# Nanobody mutations against a RelE/ParE family toxin

The target is a type II toxin-antitoxin system RelE/ParE family toxin from Gammaproteobacteria.

Target sequence: MANYPLRFQSRAEKDLAGLPRKDQIHIIKGITALQNNLFGDIKKLKSTHPEYRLRVGDYRILFEIVDSIIIIHRVGHRREIYR

Starting nanobody, numbered sequentially along the chain: QVQLVESGGGLVQAGGSLRLSCAASGYTSDIILMGWFRQAPGKEREGVAAMFSIISLALYADSVKGRFTISRDKGKNTVYLQMDSLKPEDTATYYCAAERLSSGEDGYDQWGQGTQVTVSS

Modelled complex:
Amino acid sequence: MANYPLRFQSRAEKDLAGLPRKDQIHIIKGITALQNNLFGDIKKLKSTHPEYRLRVGDYRILFEIVDSIIIIHRVGHRREIYR
Amino acid sequence: QVQLVESGGGLVQAGGSLRLSCAASGYTSDIILMGWFRQAPGKEREGVAAMFSIISLALYADSVKGRFTISRDKGKNTVYLQMDSLKPEDTATYYCAAERLSSGEDGYDQWGQGTQVTVSS
């Protein structure tokens, strides 16, 4: 059973800061849960970097795992995040 | 269980500063957001400032932006509210609050007992 440390890239912080408060809270709950043994709706994206995506409602969180650290790259609405 | 204890309230002249502290103790590992609410007599309780546990992202009410700053100690479950350029309309009881991941309800589910801030003109 693993607890993962977190790091946020500055772009992910900016992404979160631009969202409504309720969505920020919902997403942070999802990311906090991810730290507990990678709990959540996760998909590995083919041929992309970062290669993992966490789904929280209509939002997607793009992340990678390096040396057992979760590194959050992007946060965005499903319609906009893959541009 | 989580207990929240506020301190730092008091009487201050307009234009002055105060620093509030809120220490969380007990089972604090699932706190996701800590912050401050205030309530003046005859008014509804309103949010003032909050900070997330896992990211240095702060939320502020429009009425306090640029004057109040929320911060926290690393490795401790203590948040601070630095209140500068205080106005008489900031007079209120200030409550520390926390929202936990395990909460079955939206919003803050842990509350302190409050500390009084009085700003004289």

All structures and binding effects described here are predicted by computation, and none is measured in a laboratory.

## CDR2 and neighbouring loop positions

The first variant is I55V/L57I, in CDR2, where Ile55 lies against target Phe8 and Glu13, and Leu57 against target Leu16 and Ala17. The pair is predicted to be advantageous and becomes the working design. Val55 and Ile57 keep the same partners, so the contacts do not explain the gain, though these β-branched side chains may fit the surface more neatly.

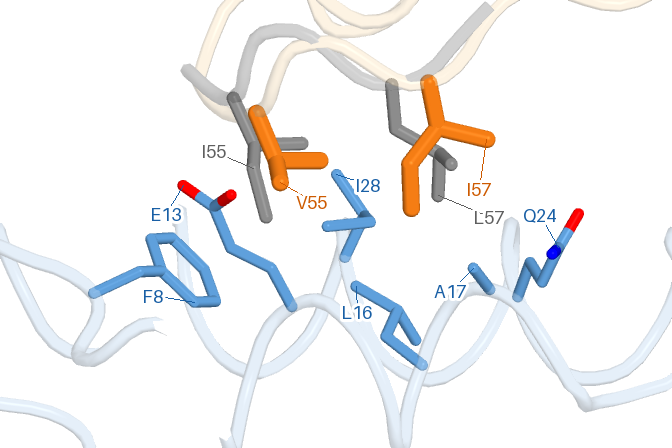
I55V/L57I near target Phe8, Glu13, Leu16 and Ala17, with old side chains in gray, new ones in orange and target residues in blue. Only one of the repeated predictions is pictured each time, with dashes for its possible hydrogen bonds; the description keeps to bonds found in a majority of the models.

V55I/E105D restores isoleucine beside target Phe8 and Glu13 and shortens Glu105, a CDR3 residue with no stable contact. This is predicted to be tolerated, and the working design stays as it is. Ile55 also reaches target Leu16, without evident benefit, while Asp105 makes no lasting contact.

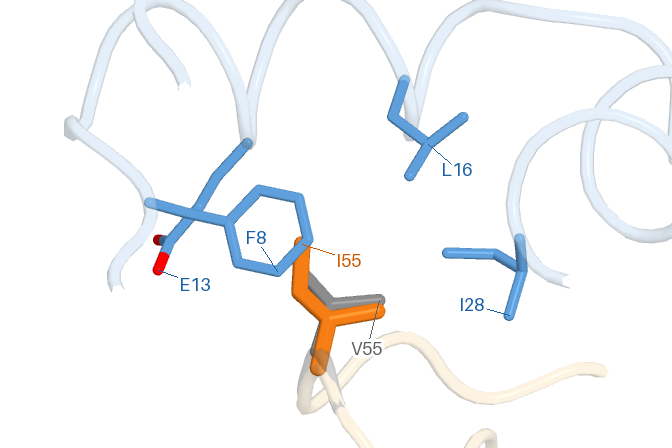
V55I with target Phe8, Glu13, Leu16 and Ile28.

In L33V/G104S, the CDR1 leucine being replaced rests on target Ile25, and the glycine makes a backbone hydrogen bond to target Lys29. The variant is predicted to be damaging. Both contacts disappear, and although binder Tyr108 now packs and hydrogen-bonds with target Arg21, this does not compensate. Valine is probably too short to reach Ile25.

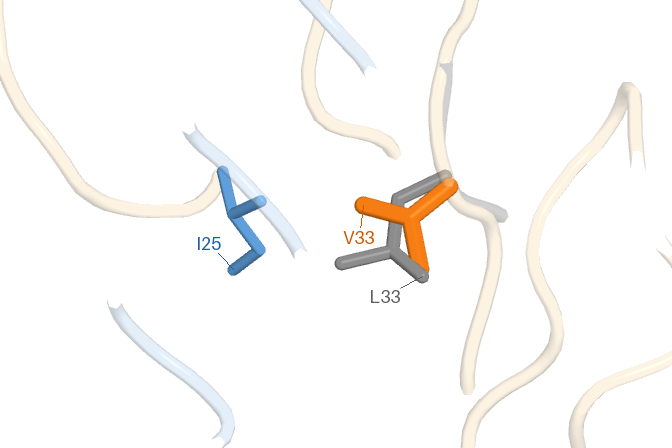
L33V beside target Ile25.

F52Y/I54F/L59I changes Phe52, which covers target Gln24, Ile25 and Ile28; Ile54, which sits among target Leu6, Phe8, Ile28 and Ile31; and Leu59, which leans on target Arg21. Together they are predicted to be damaging. Tyr52 adds a hydrogen bond to Gln24 and Ile59 keeps Arg21, but Phe54 trades Ile28 and Ile31 for target Thr32, and binder Leu33 loses Ile25. A likely cause is that the ring cannot settle where isoleucine does.

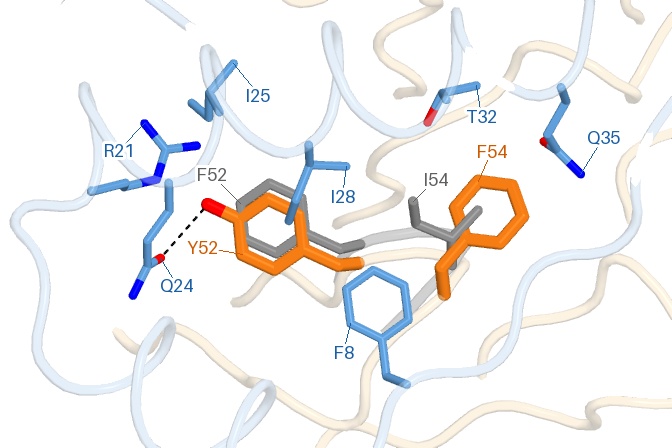
I54F and F52Y with target Phe8, Gln24, Ile25, Ile28 and Thr32.

## CDR3 and the target helix around Lys29

E99I/D106T replaces Glu99, which packs and forms a salt bridge with target Lys29, and Asp106, which has no consistent partner. The variant is predicted to be advantageous, and both mutations join the working design. Ile99 contacts target Ile25, Thr106 grazes Ile25 and Lys29, and binder Glu105 gains a backbone hydrogen bond to Lys29. Nonpolar cover for Ile25 may be worth as much as an exposed salt bridge, though neither mutation is tested alone.

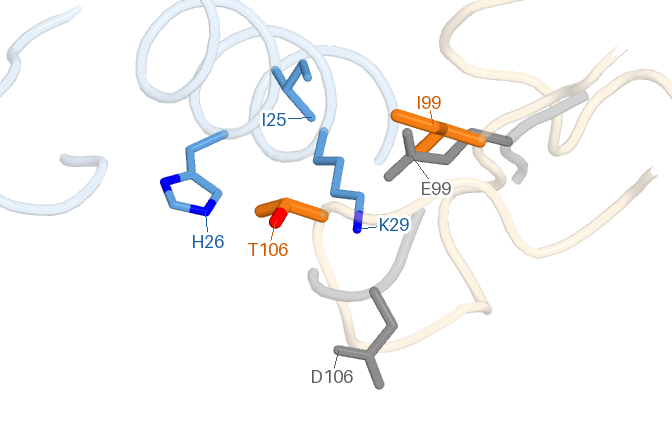
E99I/D106T with target Ile25, His26 and Lys29.

Next, F52Y/I99E/T106L alters the ring over target Gln24, Ile25 and Ile28, the isoleucine on Ile25, and the threonine that brushes Ile25 and Lys29. It is predicted to be tolerated and is not carried forward. Tyr52 hydrogen-bonds to Gln24 and Glu99 recovers its salt bridge, while Leu106 finds no partner and binder Glu105 loses its bond to Lys29. Gains and losses may simply cancel.

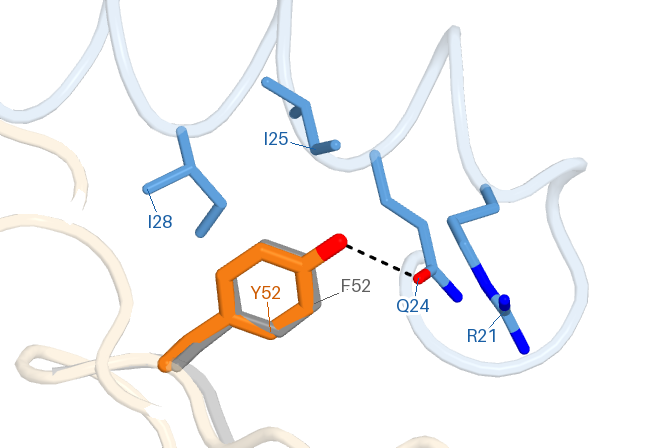
F52Y with target Arg21, Gln24, Ile25 and Ile28.

## The target surface from Leu6 to Ala33

I32E/I54D/T106L puts acids in place of Ile32, which contacts target Ile28, Lys29 and Thr32, and Ile54, which meets target Leu6, Phe8, Ile28 and Ile31. It also replaces the lightly engaged Thr106. The combination is predicted to be severely damaging, and no reliable binding arrangement emerges. Since Leu106 has appeared in a tolerated variant, suspicion falls on the acids, which would be costly to strip of water against nonpolar side chains.

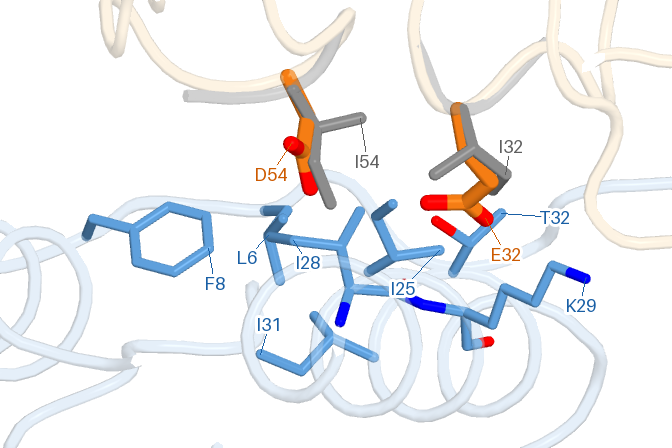
I54D and I32E, with the variant overlaid on the earlier design's pose, near target Leu6, Phe8, Ile28, Lys29 and Ile31.

I32L/V55I changes the isoleucine on target Ile28, Lys29 and Thr32 and the valine on target Phe8 and Glu13. It is predicted to be strongly damaging. Leu32 loses Thr32, binder Ile54 loses target Ile31, and binder Leu101 shifts from target Ala33 to Thr32. Ile55 keeps the valine's partners and was tolerated earlier, which suggests that position 32 depends on shape as well as hydrophobicity.

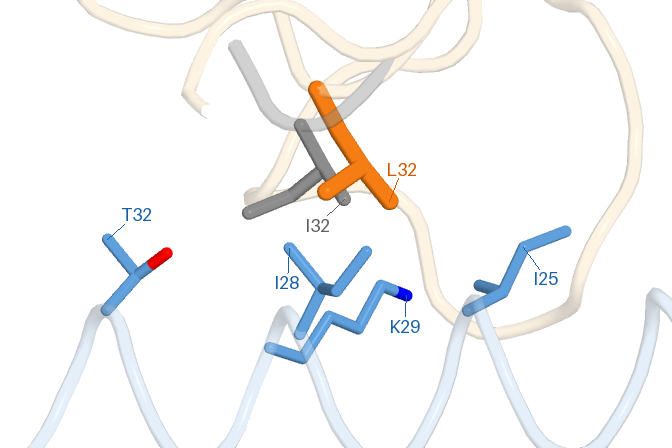
I32L with target Ile25, Ile28, Lys29 and Thr32.

I57Y/L101S enlarges the residue on target Leu16 and Ala17 and shrinks the one on target Lys29 and Ala33. This variant is predicted to be damaging. Tyr57 keeps its partners and adds a hydrogen bond to target Gln24, and binder Ser56 hydrogen-bonds to target Glu13. However, Ser101 only skims Lys29 and Thr32, and binder Ile54 leaves target Ile31. The new polar contacts apparently fail to repay the lost packing.

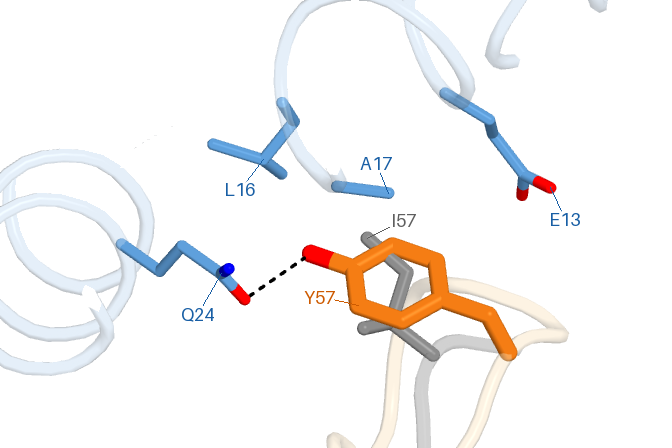
I57Y with target Glu13, Leu16, Ala17 and Gln24.

With I54Y/G104N, the residues replaced are the isoleucine among target Leu6, Phe8, Ile28 and Ile31 and a glycine now only marginally in touch with target Lys29. The effect is predicted to be severely damaging. Tyr54 keeps only Leu6 and adds target Thr32, and Asn104 makes no stable contact. Like phenylalanine, tyrosine appears too bulky for this site.

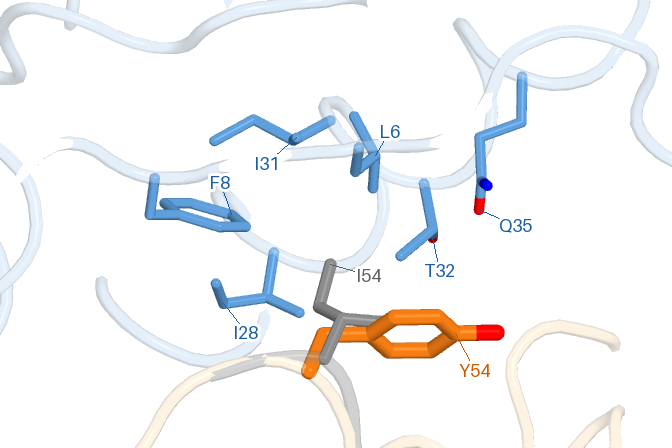
I54Y with target Leu6, Phe8, Ile28, Ile31 and Thr32.

L33M/L101I exchanges the leucine on target Ile25 and the leucine on target Lys29 and Ala33 for other nonpolar residues. The pair is predicted to be heavily damaging. The complex has no trustworthy pose, so there are no contacts to explain the loss. One or both sites may need leucine's particular shape.

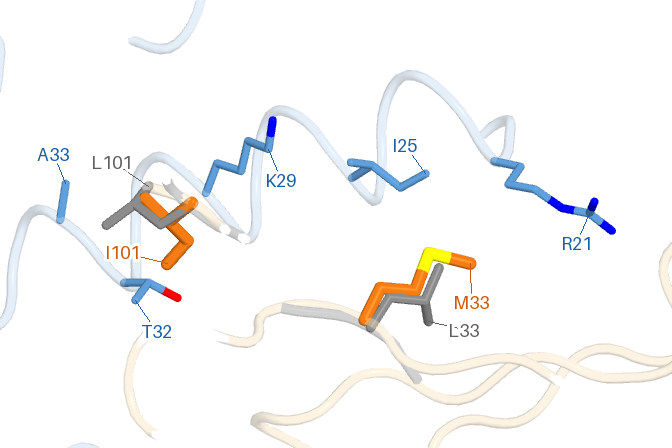
L101I and L33M, with the variant superimposed on the earlier design's pose, near target Ile25, Lys29, Thr32 and Ala33.

## Around target Gln24 and Ile28

D30S/F52Y/G107E changes Asp30 and Gly107, neither of which holds a target contact, along with Phe52 on target Gln24, Ile25 and Ile28. The variant is predicted to be advantageous, and all three mutations enter the working design. Tyr52 preserves the ring's packing and hydrogen-bonds to Gln24, while Ser30 and Glu107 remain unengaged. That bond is a plausible contributor, but it also forms in earlier variants that bring no gain, so the other mutations may matter too.

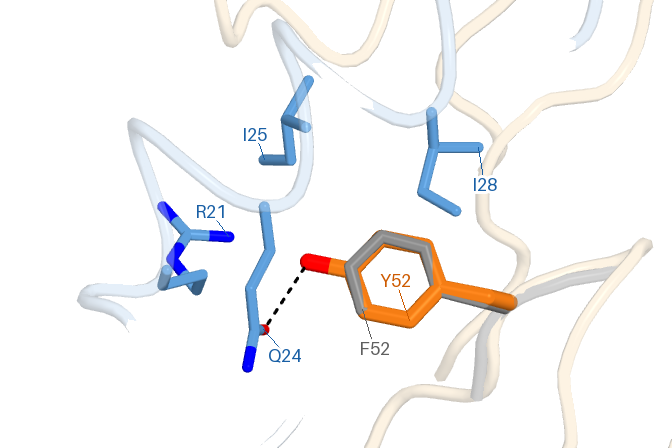
F52Y among target Arg21, Gln24, Ile25 and Ile28.

Y52N/I57M/L101E replaces that tyrosine, the isoleucine on target Leu16 and Ala17, and the leucine that now spans target Lys29, Thr32 and Ala33. It is predicted to be severely damaging, leaving the binder without a dependable pose. Asparagine offers little to cover target Ile25 and Ile28, and glutamate brings charge to a packing site, but the individual effects cannot be separated.

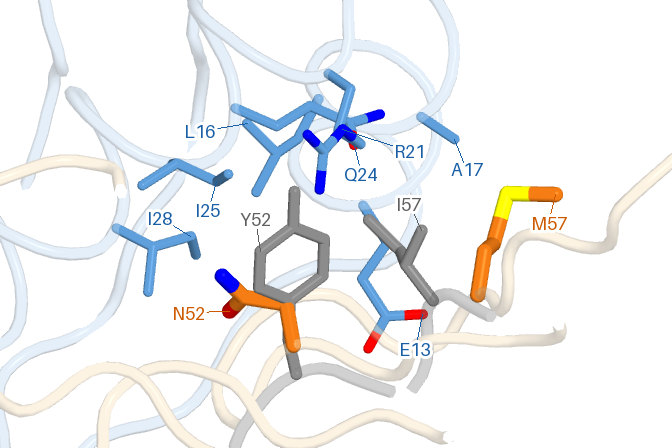
I57M and Y52N, with the variant placed on the earlier design's pose, near target Leu16, Ala17, Gln24, Ile25 and Ile28.

In CDR1, S29N/I32F alters a serine that grazes target Thr32 and the isoleucine on target Ile28, Lys29 and Thr32. These mutations are predicted to be strongly damaging. Asn29 has no stable partner, and Phe32 swaps Thr32 for target Ile25. Binder Leu33, Leu101 and Thr106 lose target Ile25, Lys29 and Lys22, respectively, while binder Ile54 gains Thr32 and Val55 gains Ile28. The larger ring seems to disturb the fit of the surrounding loops.

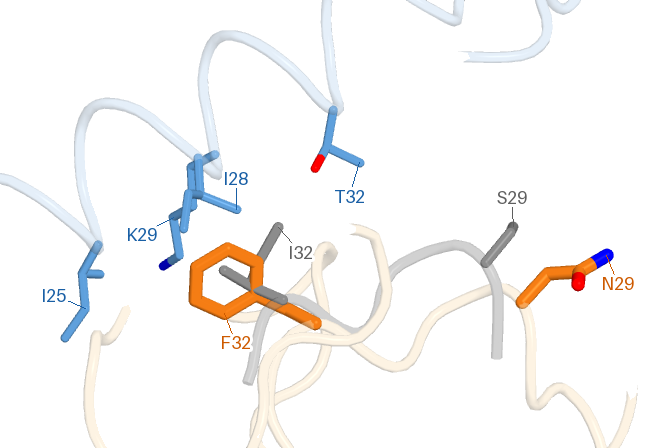
I32F/S29N with target Ile25, Ile28, Lys29 and Thr32.

## CDR3 serines and their surroundings

G104E/Y108P replaces residues that lightly touch target Lys29 and Arg21, respectively. The variant is predicted to be tolerated, and the working design is unchanged. Neither new residue engages the target, while binder Thr106 gains a backbone hydrogen bond to Arg21 and packs against target His26. These peripheral positions appear to allow some variation.

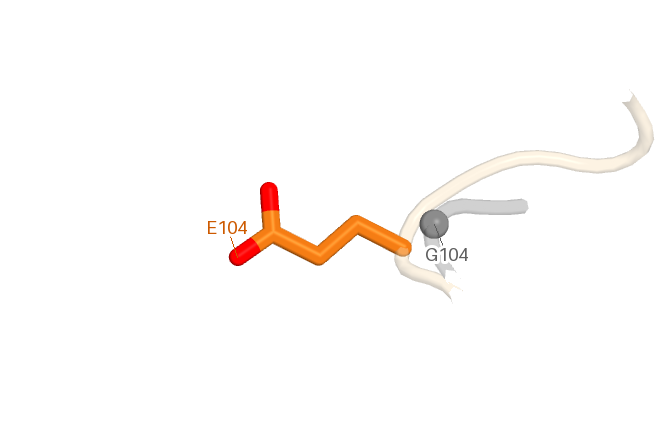
G104E, with no target residue close enough to be drawn.

I54L/S103I changes the isoleucine among target Leu6, Phe8, Ile28 and Ile31 and a serine that makes a backbone hydrogen bond to target Lys29. It is predicted to be severely damaging. Leu54 keeps the same partners, and Ile103 loses the bond, which passes to binder Ser102. Such modest contact changes do not explain so large a loss; poorer fit at 54 or a strained CDR3 could be responsible.

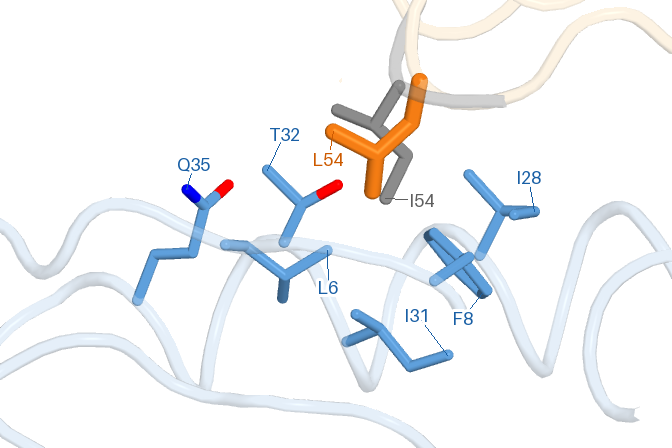
I54L with target Leu6, Phe8, Ile28 and Ile31.

S103Y/Y108L replaces the same Lys29-bonded serine and the tyrosine that brushes target Arg21. This pair is predicted to be strongly damaging. Neither new residue holds a contact, and binder Ile32, Leu33 and Thr106 lose target Thr32, Ile25 and Lys22, respectively. Because proline at 108 was part of a tolerated variant, bulk at 103 is the likelier cause, perhaps by reshaping the loop.

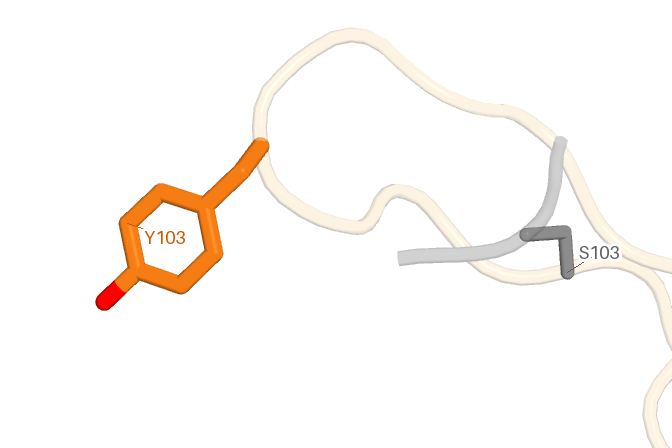
S103Y, with the old binder overlaid on the new pose and no target residue near enough to be drawn.

## The whole interface

The best design carries D30S/F52Y/I55V/L57I/E99I/D106T/G107E. It is predicted to be highly advantageous relative to the starting nanobody, and its interface is modelled with confidence.

Final sequence: QVQLVESGGGLVQAGGSLRLSCAASGYTSSIILMGWFRQAPGKEREGVAAMYSIVSIALYADSVKGRFTISRDKGKNTVYLQMDSLKPEDTATYYCAAIRLSSGETEYDQWGQGTQVTVSS

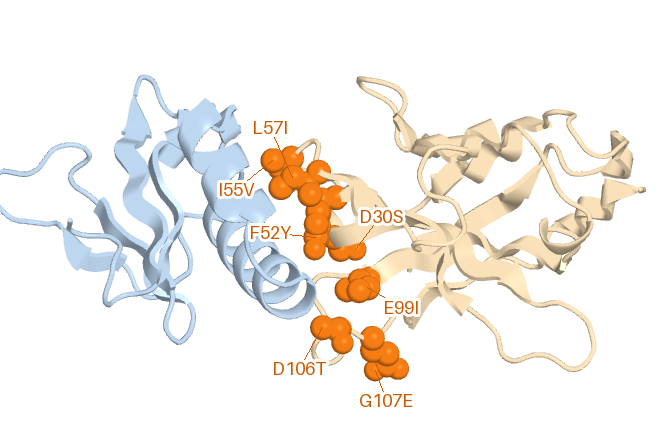
The final complex, with the target in pale blue, the binder in pale orange and side chains that differ from the start as orange spheres.

The predictions favor closely fitted, mostly aliphatic cover for the target helix that carries Ile25, Ile28 and Lys29, and for nearby Leu6 and Phe8. Binder Ile32, against target Ile28, Lys29 and Thr32, and binder Ile54, among target Leu6, Phe8, Ile28 and Ile31, look the most exacting. Every variant that replaces either fares worse, although always with other mutations present. Leucine is favored at binder position 33, on target Ile25, and at 101, across target Lys29, Thr32 and Ala33.

In CDR2, the predictions favor an aromatic ring at 52, where tyrosine can also bond to target Gln24. Valine or isoleucine suits 55, beside target Phe8 and Glu13, isoleucine suits 57, on target Leu16 and Ala17, and Leu59 covers target Arg21. In CDR3, Ile99 and Thr106 add cover for target Ile25, though a salt-bridging glutamate at 99 can also serve. A small serine at 103 supports a backbone hydrogen bond to target Lys29, and binder Glu105 bonds to Lys29 as well while forming a salt bridge with target Lys22.

The predictions argue against acids or aromatic rings at binder positions 32 and 54, bulk at 103, and polar residues at 101. Even a swap between isoleucine and leucine calls for caution at 32, 54 and 101, and extra hydrogen bonds appear to be a poor exchange for lost nonpolar packing.